The target is an RNase H type-1 domain-containing protein from Eubacteriales.

Target sequence: MQQVKIYIETDSSSPKATEKHYGYVLEVMVSGQAVTREGFGKITGTYHQTVLTALAKALDRFNQSCEVCICTEDDFVLNMLERNLAIWAGNEFLTSKRKPVANQQEWMEIWRLSNRHLILTEPGKHEYTGWLQGEIEKRKRDNDGTQDHNHEISADVSEND

Starting nanobody, numbered sequentially along the chain: EVQLLESGGGEVQPGGSLRLSCAASGFTISDRAMSWYRQAPGKQREWVSTITWFGNTFYAESVKGRFTISRDNAKNTLYLQMSSLRAEDTAVYYCATGGLGAFATSLRALDYWGQGTLVTVKP

Backbone model:
Amino acid sequence: MQQVKIYIETDSSSPKATEKHYGYVLEVMVSGQAVTREGFGKITGTYHQTVLTALAKALDRFNQSCEVCICTEDDFVLNMLERNLAIWAGNEFLTSKRKPVANQQEWMEIWRLSNRHLILTEPGKHEYTGWLQGEIEKRKRDNDGTQDHNHEISADVSEND
Amino acid sequence: EVQLLESGGGEVQPGGSLRLSCAASGFTISDRAMSWYRQAPGKQREWVSTITWFGNTFYAESVKGRFTISRDNAKNTLYLQMSSLRAEDTAVYYCATGGLGAFATSLRALDYWGQGTLVTVKP
Repeated sequence: MQQVKIYIETDSSSPKATEKHYGYVLEVMVSGQAVTREGFGKITGTYHQTVLTALAKALDRFNQSCEVCICTEDDFVLNMLERNLAIWAGNEFLTSKRKPVANQQEWMEIWRLSNRHLILTEPGKHEYTGWLQGEIEKRKRDNDGTQDHNHEISADVSEND
Repeated sequence: EVQLLESGGGEVQPGGSLRLSCAASGFTISDRAMSWYRQAPGKQREWVSTITWFGNTFYAESVKGRFTISRDNAKNTLYLQMSSLRAEDTAVYYCATGGLGAFATSLRALDYWGQGTLVTVKP
């Protein structure tokens, strides 16, 4: 089983719906060496919405079931992954009052992309925090932050049980 | 009230086999991910295996190919079939789960634990 870590950063943790940039790193250990792949983008949204968008983009790059460890400072998102996501999926992503859950579309996409995986969570800062923040700042200068840019990493995290 | 009760531990020779059971009550085991953990004396509790909501199975590298996790929904019971046992497998084994709909299985998400069953692999 391939173990993959997903590291996520954003340029802002503001709860206001503003333009936010995100970056993620996918990391797998192959023969004792880290092999990484990253992606970047931006949205207009809340902090949590931005973290969920980054996570969905990262998960979309998988082509097989993996052990996936999700690493972010966003405890709210981690708590929802741990305690609520499957409940929501079993109830059409509605609250007990039949209203859409907050960020329903984002959570539906996370569910679709992750239900084949073993999901683990790791809160807090991580080894890639500084690098991701630096890369995000570079891309903010470009004012066109929509690409998952090719970086010098492995093209594929799809390997080996 | 959610309760988990492990059984099936005991002493076994190296290379031997044991089957652990975890009888669950107060919930339906197919409604959440179910995990086995173990703790050897003087060591931190370590993940062994998980069966997910959709029935996908995952194993720690140290037990892969030797242990098989399964569940019997009619008996509401989780199993761990252990074979080719080694001295390093000696530990108290626990089954664990989170609340209804628990999806992520990290240690911090596991609210419910059994009391454990001791497995001893002797020379």

All structures and binding effects described here are predicted rather than measured.

The first mutant makes three changes in the nanobody's CDR3 loop, L100R, F103R and T105V, and our calculations indicate that they disfavor complex formation relative to the start. Originally, Leu100 rests on target Ile87, Thr105 makes a backbone hydrogen bond to target Ile119, and Phe103 sits among target Leu85, Trp111, Ser114, Asn115 and Ile119. The mutant cannot be placed reliably. A charge in the largely nonpolar site of Phe103 is a plausible cause, but the changes are not separated. The starting design remains the incumbent, the best so far, on which the next mutant is built.

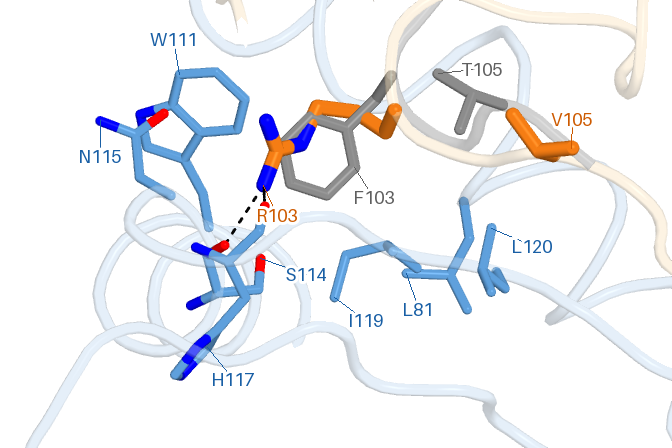
F103R and T105V near target Trp111, Ile119 and Leu120, with old side chains gray, new ones orange and target residues blue. Here and below, any dashes link polar atoms that lie close in one sampled model; the text counts only contacts that most of the models share.

Given W53F in CDR2, the model expects improved binding. Both rings lie against target Ala86, so the contacts do not explain the gain, though the smaller ring may fit more easily. This mutant becomes the incumbent.

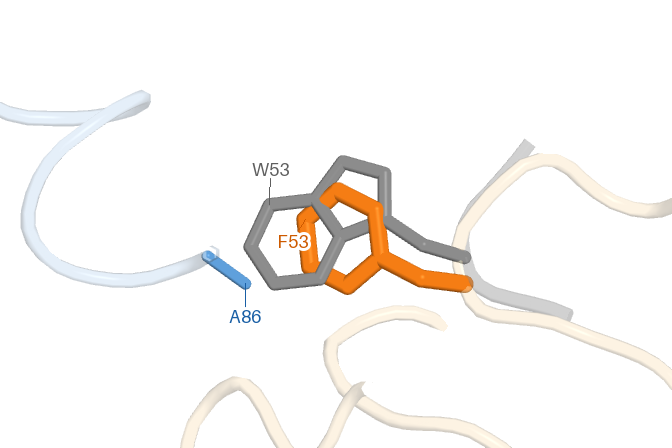
W53F beside target Ala86.

Together, T50I, L100R and T105V improve predicted binding over the incumbent. In CDR2, Ile50 keeps the contact with target Leu118 and offers it a wholly nonpolar surface. Arg100 lies against target Ile87, which the incumbent's leucine only grazes. Val105 trades contact with target Leu118 for Leu120 and adds a backbone hydrogen bond to target Thr121 beside the one to Ile119. Valine favors extended backbones, which may suit pairing with this target strand.

Nearby, binder Ala104 regains a backbone bond to target Leu81, and binder Ser106 switches its hydrogen bonding from target Thr121 to Glu82. No single change can take the credit, and all three carry forward. Their success also casts suspicion on F103R in the first mutant.

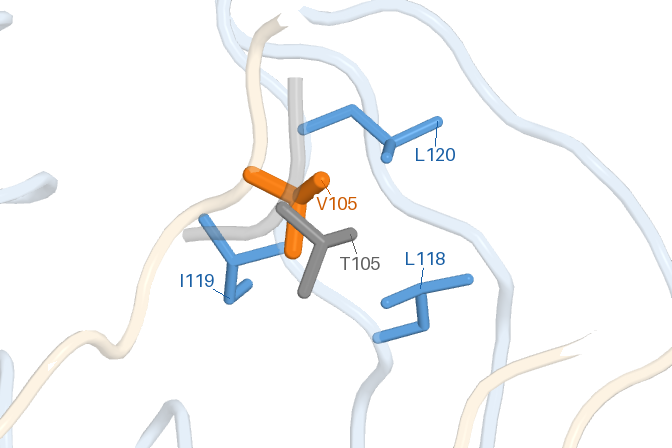
T105V alongside target Leu118, Ile119 and Leu120.

With T52N and F103R in place, predicted binding falls sharply. In the incumbent, Thr52 of CDR2 touches target Leu118, while Phe103 occupies its nonpolar site and bonds to the backbone of target Glu82. Both replacements are more polar and either could hurt, but there is no trustworthy complex to inspect. Neither is kept.

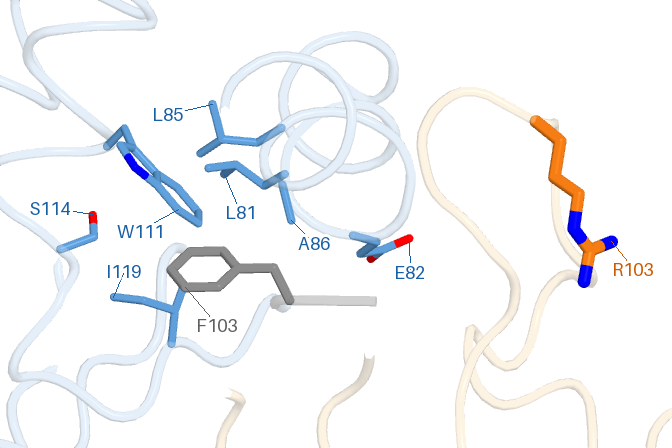
F103R overlaid on the incumbent's pose, among target Leu85, Trp111 and Ile119.

For F58N with A102N, the predicted call is much weaker binding than the incumbent's. Phe58 in CDR2 spreads across target Met1, Glu67, His117 and Leu118, whereas Ala102 in CDR3 only brushes target Glu82. Losing the broad ring seems the likelier problem, although the mutant's placement is too uncertain to tell. The incumbent stays.

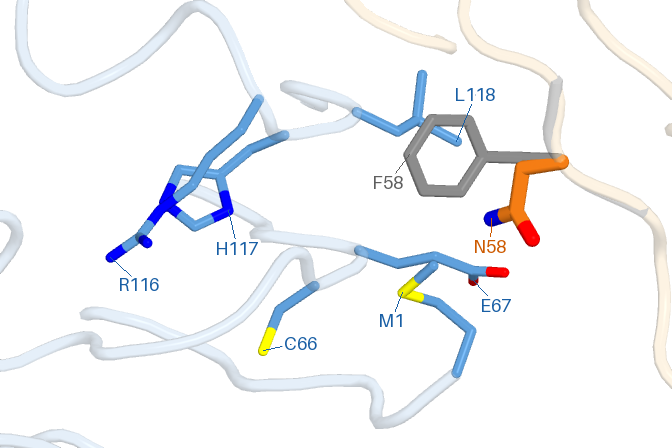
F58N overlaid on the incumbent's pose, near target Met1, His117 and Leu118.

Examining F103R alone gives a large predicted loss against the incumbent. The model finds no dependable binding arrangement, and this time one change is responsible. Target Leu85, Trp111 and Ile119 suit a hydrophobic ring, and probably cannot compensate arginine for the water its charge would give up. Phe103 stays.

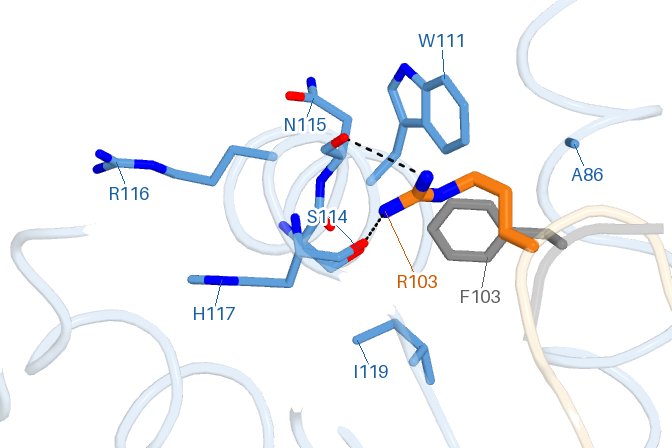
F103R near target Trp111, Ser114 and Ile119.

Our calculations indicate that R100Y strongly disfavors complex formation. Arg100 leans on target Ile87, while the tyrosine mutant has no reliable placement. Since both leucine and arginine can be accommodated, a rigid, bulky ring may be the difficulty. Arg100 is retained.

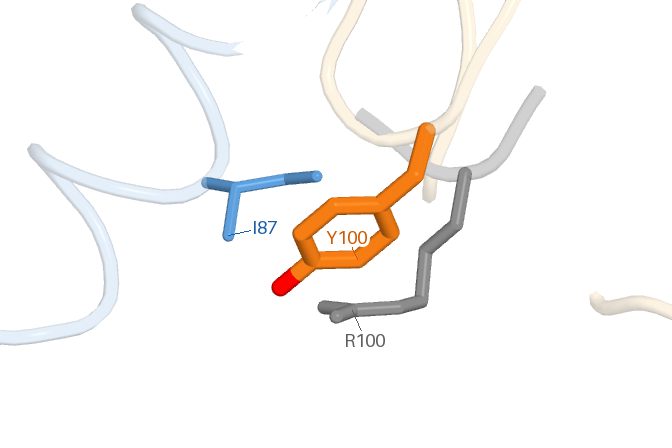
R100Y overlaid on the incumbent's pose, beside target Ile87.

Given F53Q, R100L and S106T, the model expects diminished binding. Gln53 scarcely reaches target Ala86 and Trp111, both of which Phe53 covers. Leu100 preserves contact with target Ile87, and Thr106 touches target Glu82 without serine's hydrogen bond.

The CDR3 backbone also finds new partners: Gly101 bonds to target Asn84 and Ala86, and Phe103 to target Leu81 instead of Glu82. Meanwhile, binder Thr52 and Val105 lose contact with target Leu118 and Leu120, respectively. The new bonds apparently do not repay the losses, and the changes are dropped.

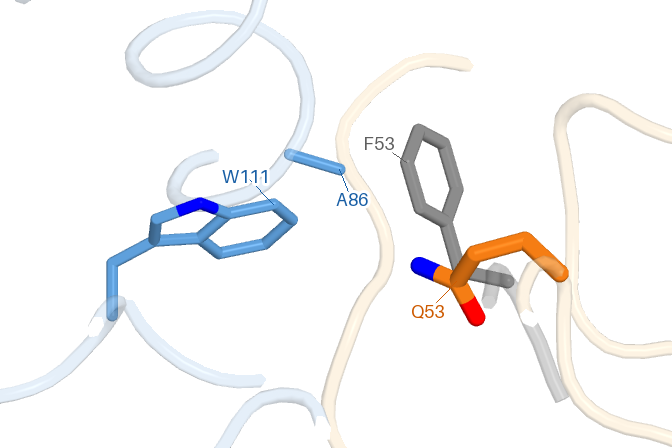
F53Q beside target Ala86 and Trp111.

F54N in CDR2 greatly reduces predicted binding. Phe54 lies against Trp111 and Asn115 on a target helix, whereas Asn54 makes no lasting contact, presumably being too short and polar to cover that surface. Binder Phe103 picks up target Asn115, but binder Asn56 loses its hydrogen bond to that residue's backbone, and binder Thr52 and Val105 again lose their leucine contacts. Phe54 stays.

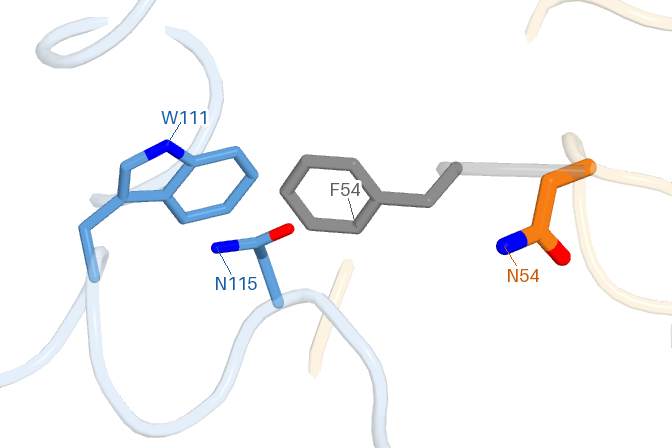
F54N beside target Trp111 and Asn115.

With A109Q in place in CDR3, predicted binding falls steeply. Ala109 sits against target Glu82, which also forms a salt bridge with binder Arg108. The mutant yields no credible complex, perhaps because this crowded spot has room for a methyl group but not for glutamine. Alanine is kept.

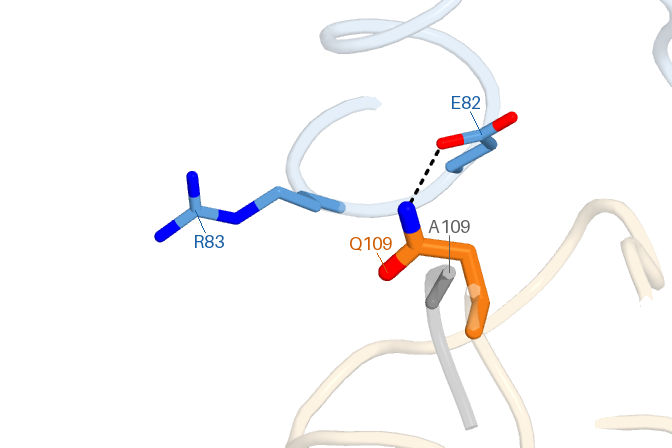
A109Q near target Glu82 and Arg83.

For F58L, the prediction is greatly weakened binding. Leucine is still hydrophobic, yet the model cannot settle on a complex. The patch around target Met1, His117 and Leu118 may therefore need the reach and flat face of a ring. The incumbent stands.

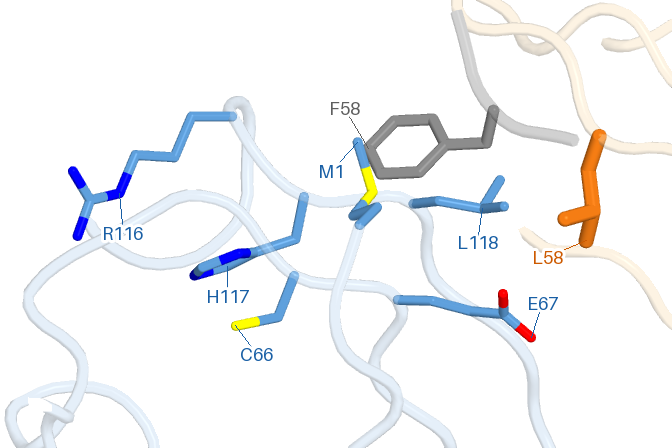
F58L among target Met1, Glu67, His117 and Leu118.

Examining T57I with A102N gives a predicted gain over the incumbent. Neither threonine nor isoleucine at CDR2 position 57 holds a contact with the target. Asn102 hydrogen-bonds to the backbone of target Glu82, which alanine hardly reaches, while binder Val105 loses contact with target Leu120. The new bond is an appealing explanation, but an indirect contribution from Ile57 remains possible. Both changes carry forward, and F58N now looks more clearly responsible for the earlier loss involving A102N.

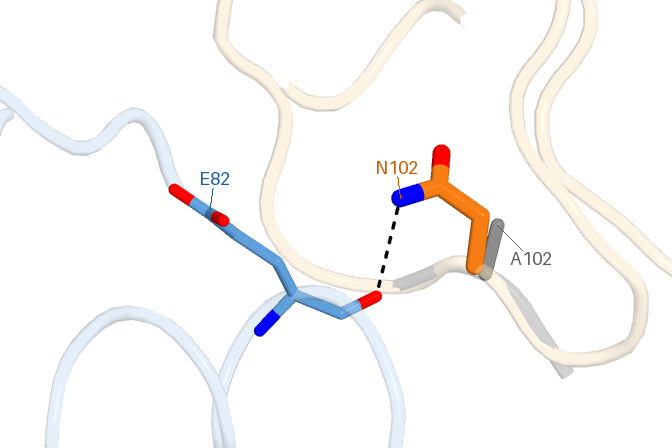
A102N beside target Glu82.

Our calculations indicate that F54Y with F58M strongly disfavors complex formation. Tyrosine adds a hydroxyl to the ring facing target Trp111 and Asn115, and methionine removes the ring facing target Met1, His117 and Leu118. Both look conservative, but no reliable structure emerges and their effects cannot be separated. Neither is kept.

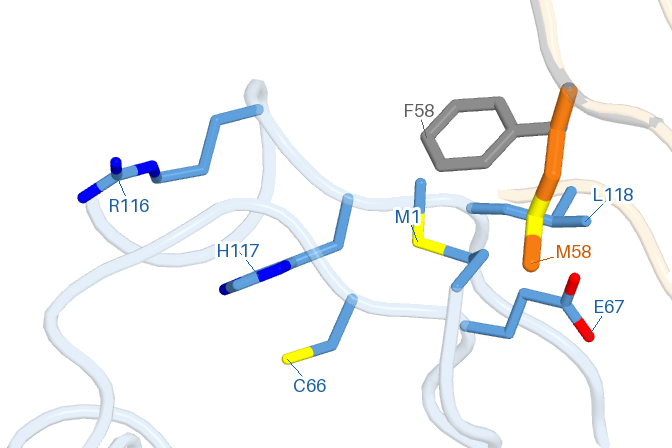
F58M overlaid on the incumbent's pose, near target Met1, His117 and Leu118.

Given F54S and D111Y, the model expects much poorer binding. Serine removes the ring that meets target Trp111 and Asn115, while tyrosine removes the charge that lets Asp111 of the binder's CDR3 pair with target Arg83. The mutant's position is unresolved. Because losing Phe54 alone is already costly in F54N, this says little about the salt bridge's own worth. The incumbent stays.

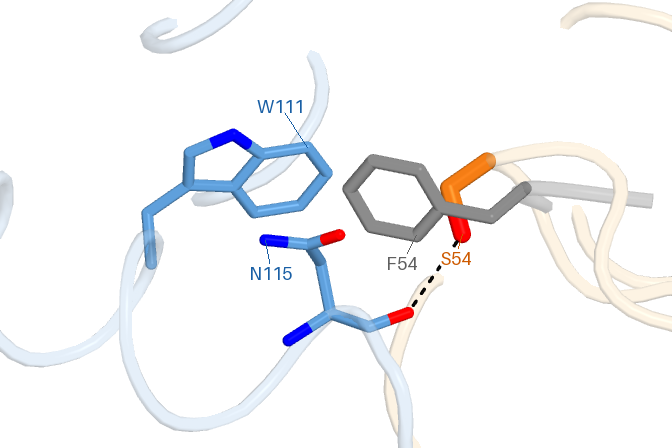
F54S beside target Trp111 and Asn115.

On its own, T52N reduces predicted binding. Thr52 rests against target Leu118, whereas Asn52 only skims target His117. Binder Asn56 also loses its bond to target Asn115, though binder Val105 recovers contact with target Leu120. Threonine's methyl group probably suits Leu118 better than an amide does, and Thr52 is retained.

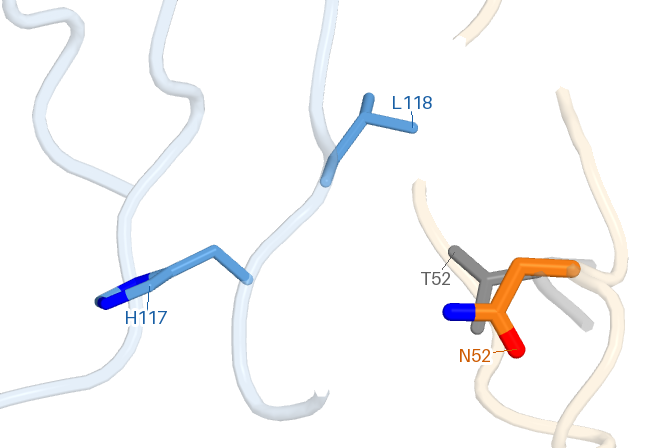
T52N near target His117 and Leu118.

With F58T in place, predicted binding falls far below the incumbent's. No convincing complex is found, and threonine is probably too small to span target Met1, His117 and Leu118. This agrees with the asparagine, leucine and methionine mutants, all of which lack the ring. Phe58 stays.

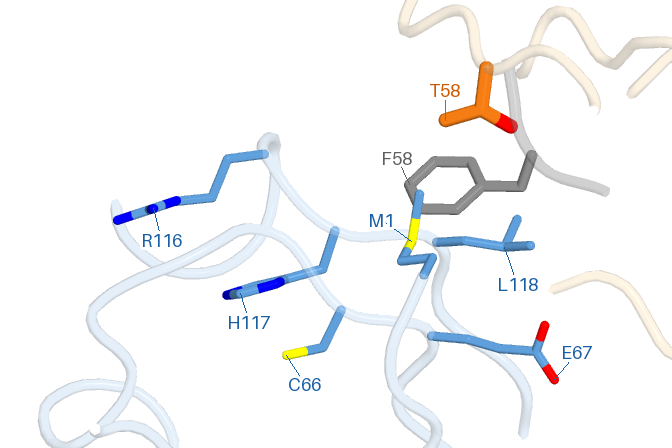
F58T among target Met1, His117 and Leu118.

The best design overall carries T50I, W53F, T57I, L100R, A102N and T105V. Its predicted binding is far better than the starting nanobody's, with moderate confidence in the modelled interface.

Final sequence: EVQLLESGGGEVQPGGSLRLSCAASGFTISDRAMSWYRQAPGKQREWVSIITFFGNIFYAESVKGRFTISRDNAKNTLYLQMSSLRAEDTAVYYCATGGRGNFAVSLRALDYWGQGTLVTVKP

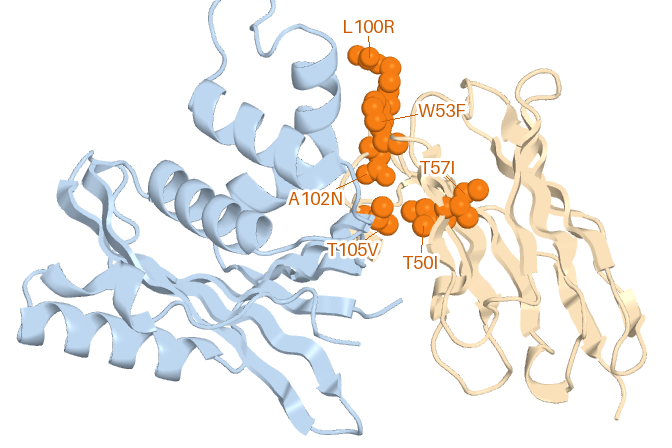
The final complex, with the target pale blue, the binder pale orange and side chains that differ from the start as orange spheres.

Against this target, the predictions favor phenylalanine at binder positions 54, 58 and 103. Phe54 and Phe103 cover the surface around target Trp111, while Phe58 joins binder Trp47, Ile50 and Thr52 around target Leu118. At binder position 53, phenylalanine is preferred to tryptophan.

They also favor a CDR3 whose backbone at positions 103 to 105 bonds to target Glu82, Leu81, Ile119 and Thr121. Around it, binder Asn102 and Ser106 hydrogen-bond to target Glu82, binder Arg108 pairs with target Asp75 and Glu82, and binder Asp111 pairs with target Arg83. The binder's Ile50, Ile57, Arg100, Asn102 and Val105 earn their gains only in combinations.

In the binder, the predictions argue against charge at 103, losing the ring at 54 or 58, asparagine at 52, tyrosine at 100, and a side chain as large as glutamine at 109.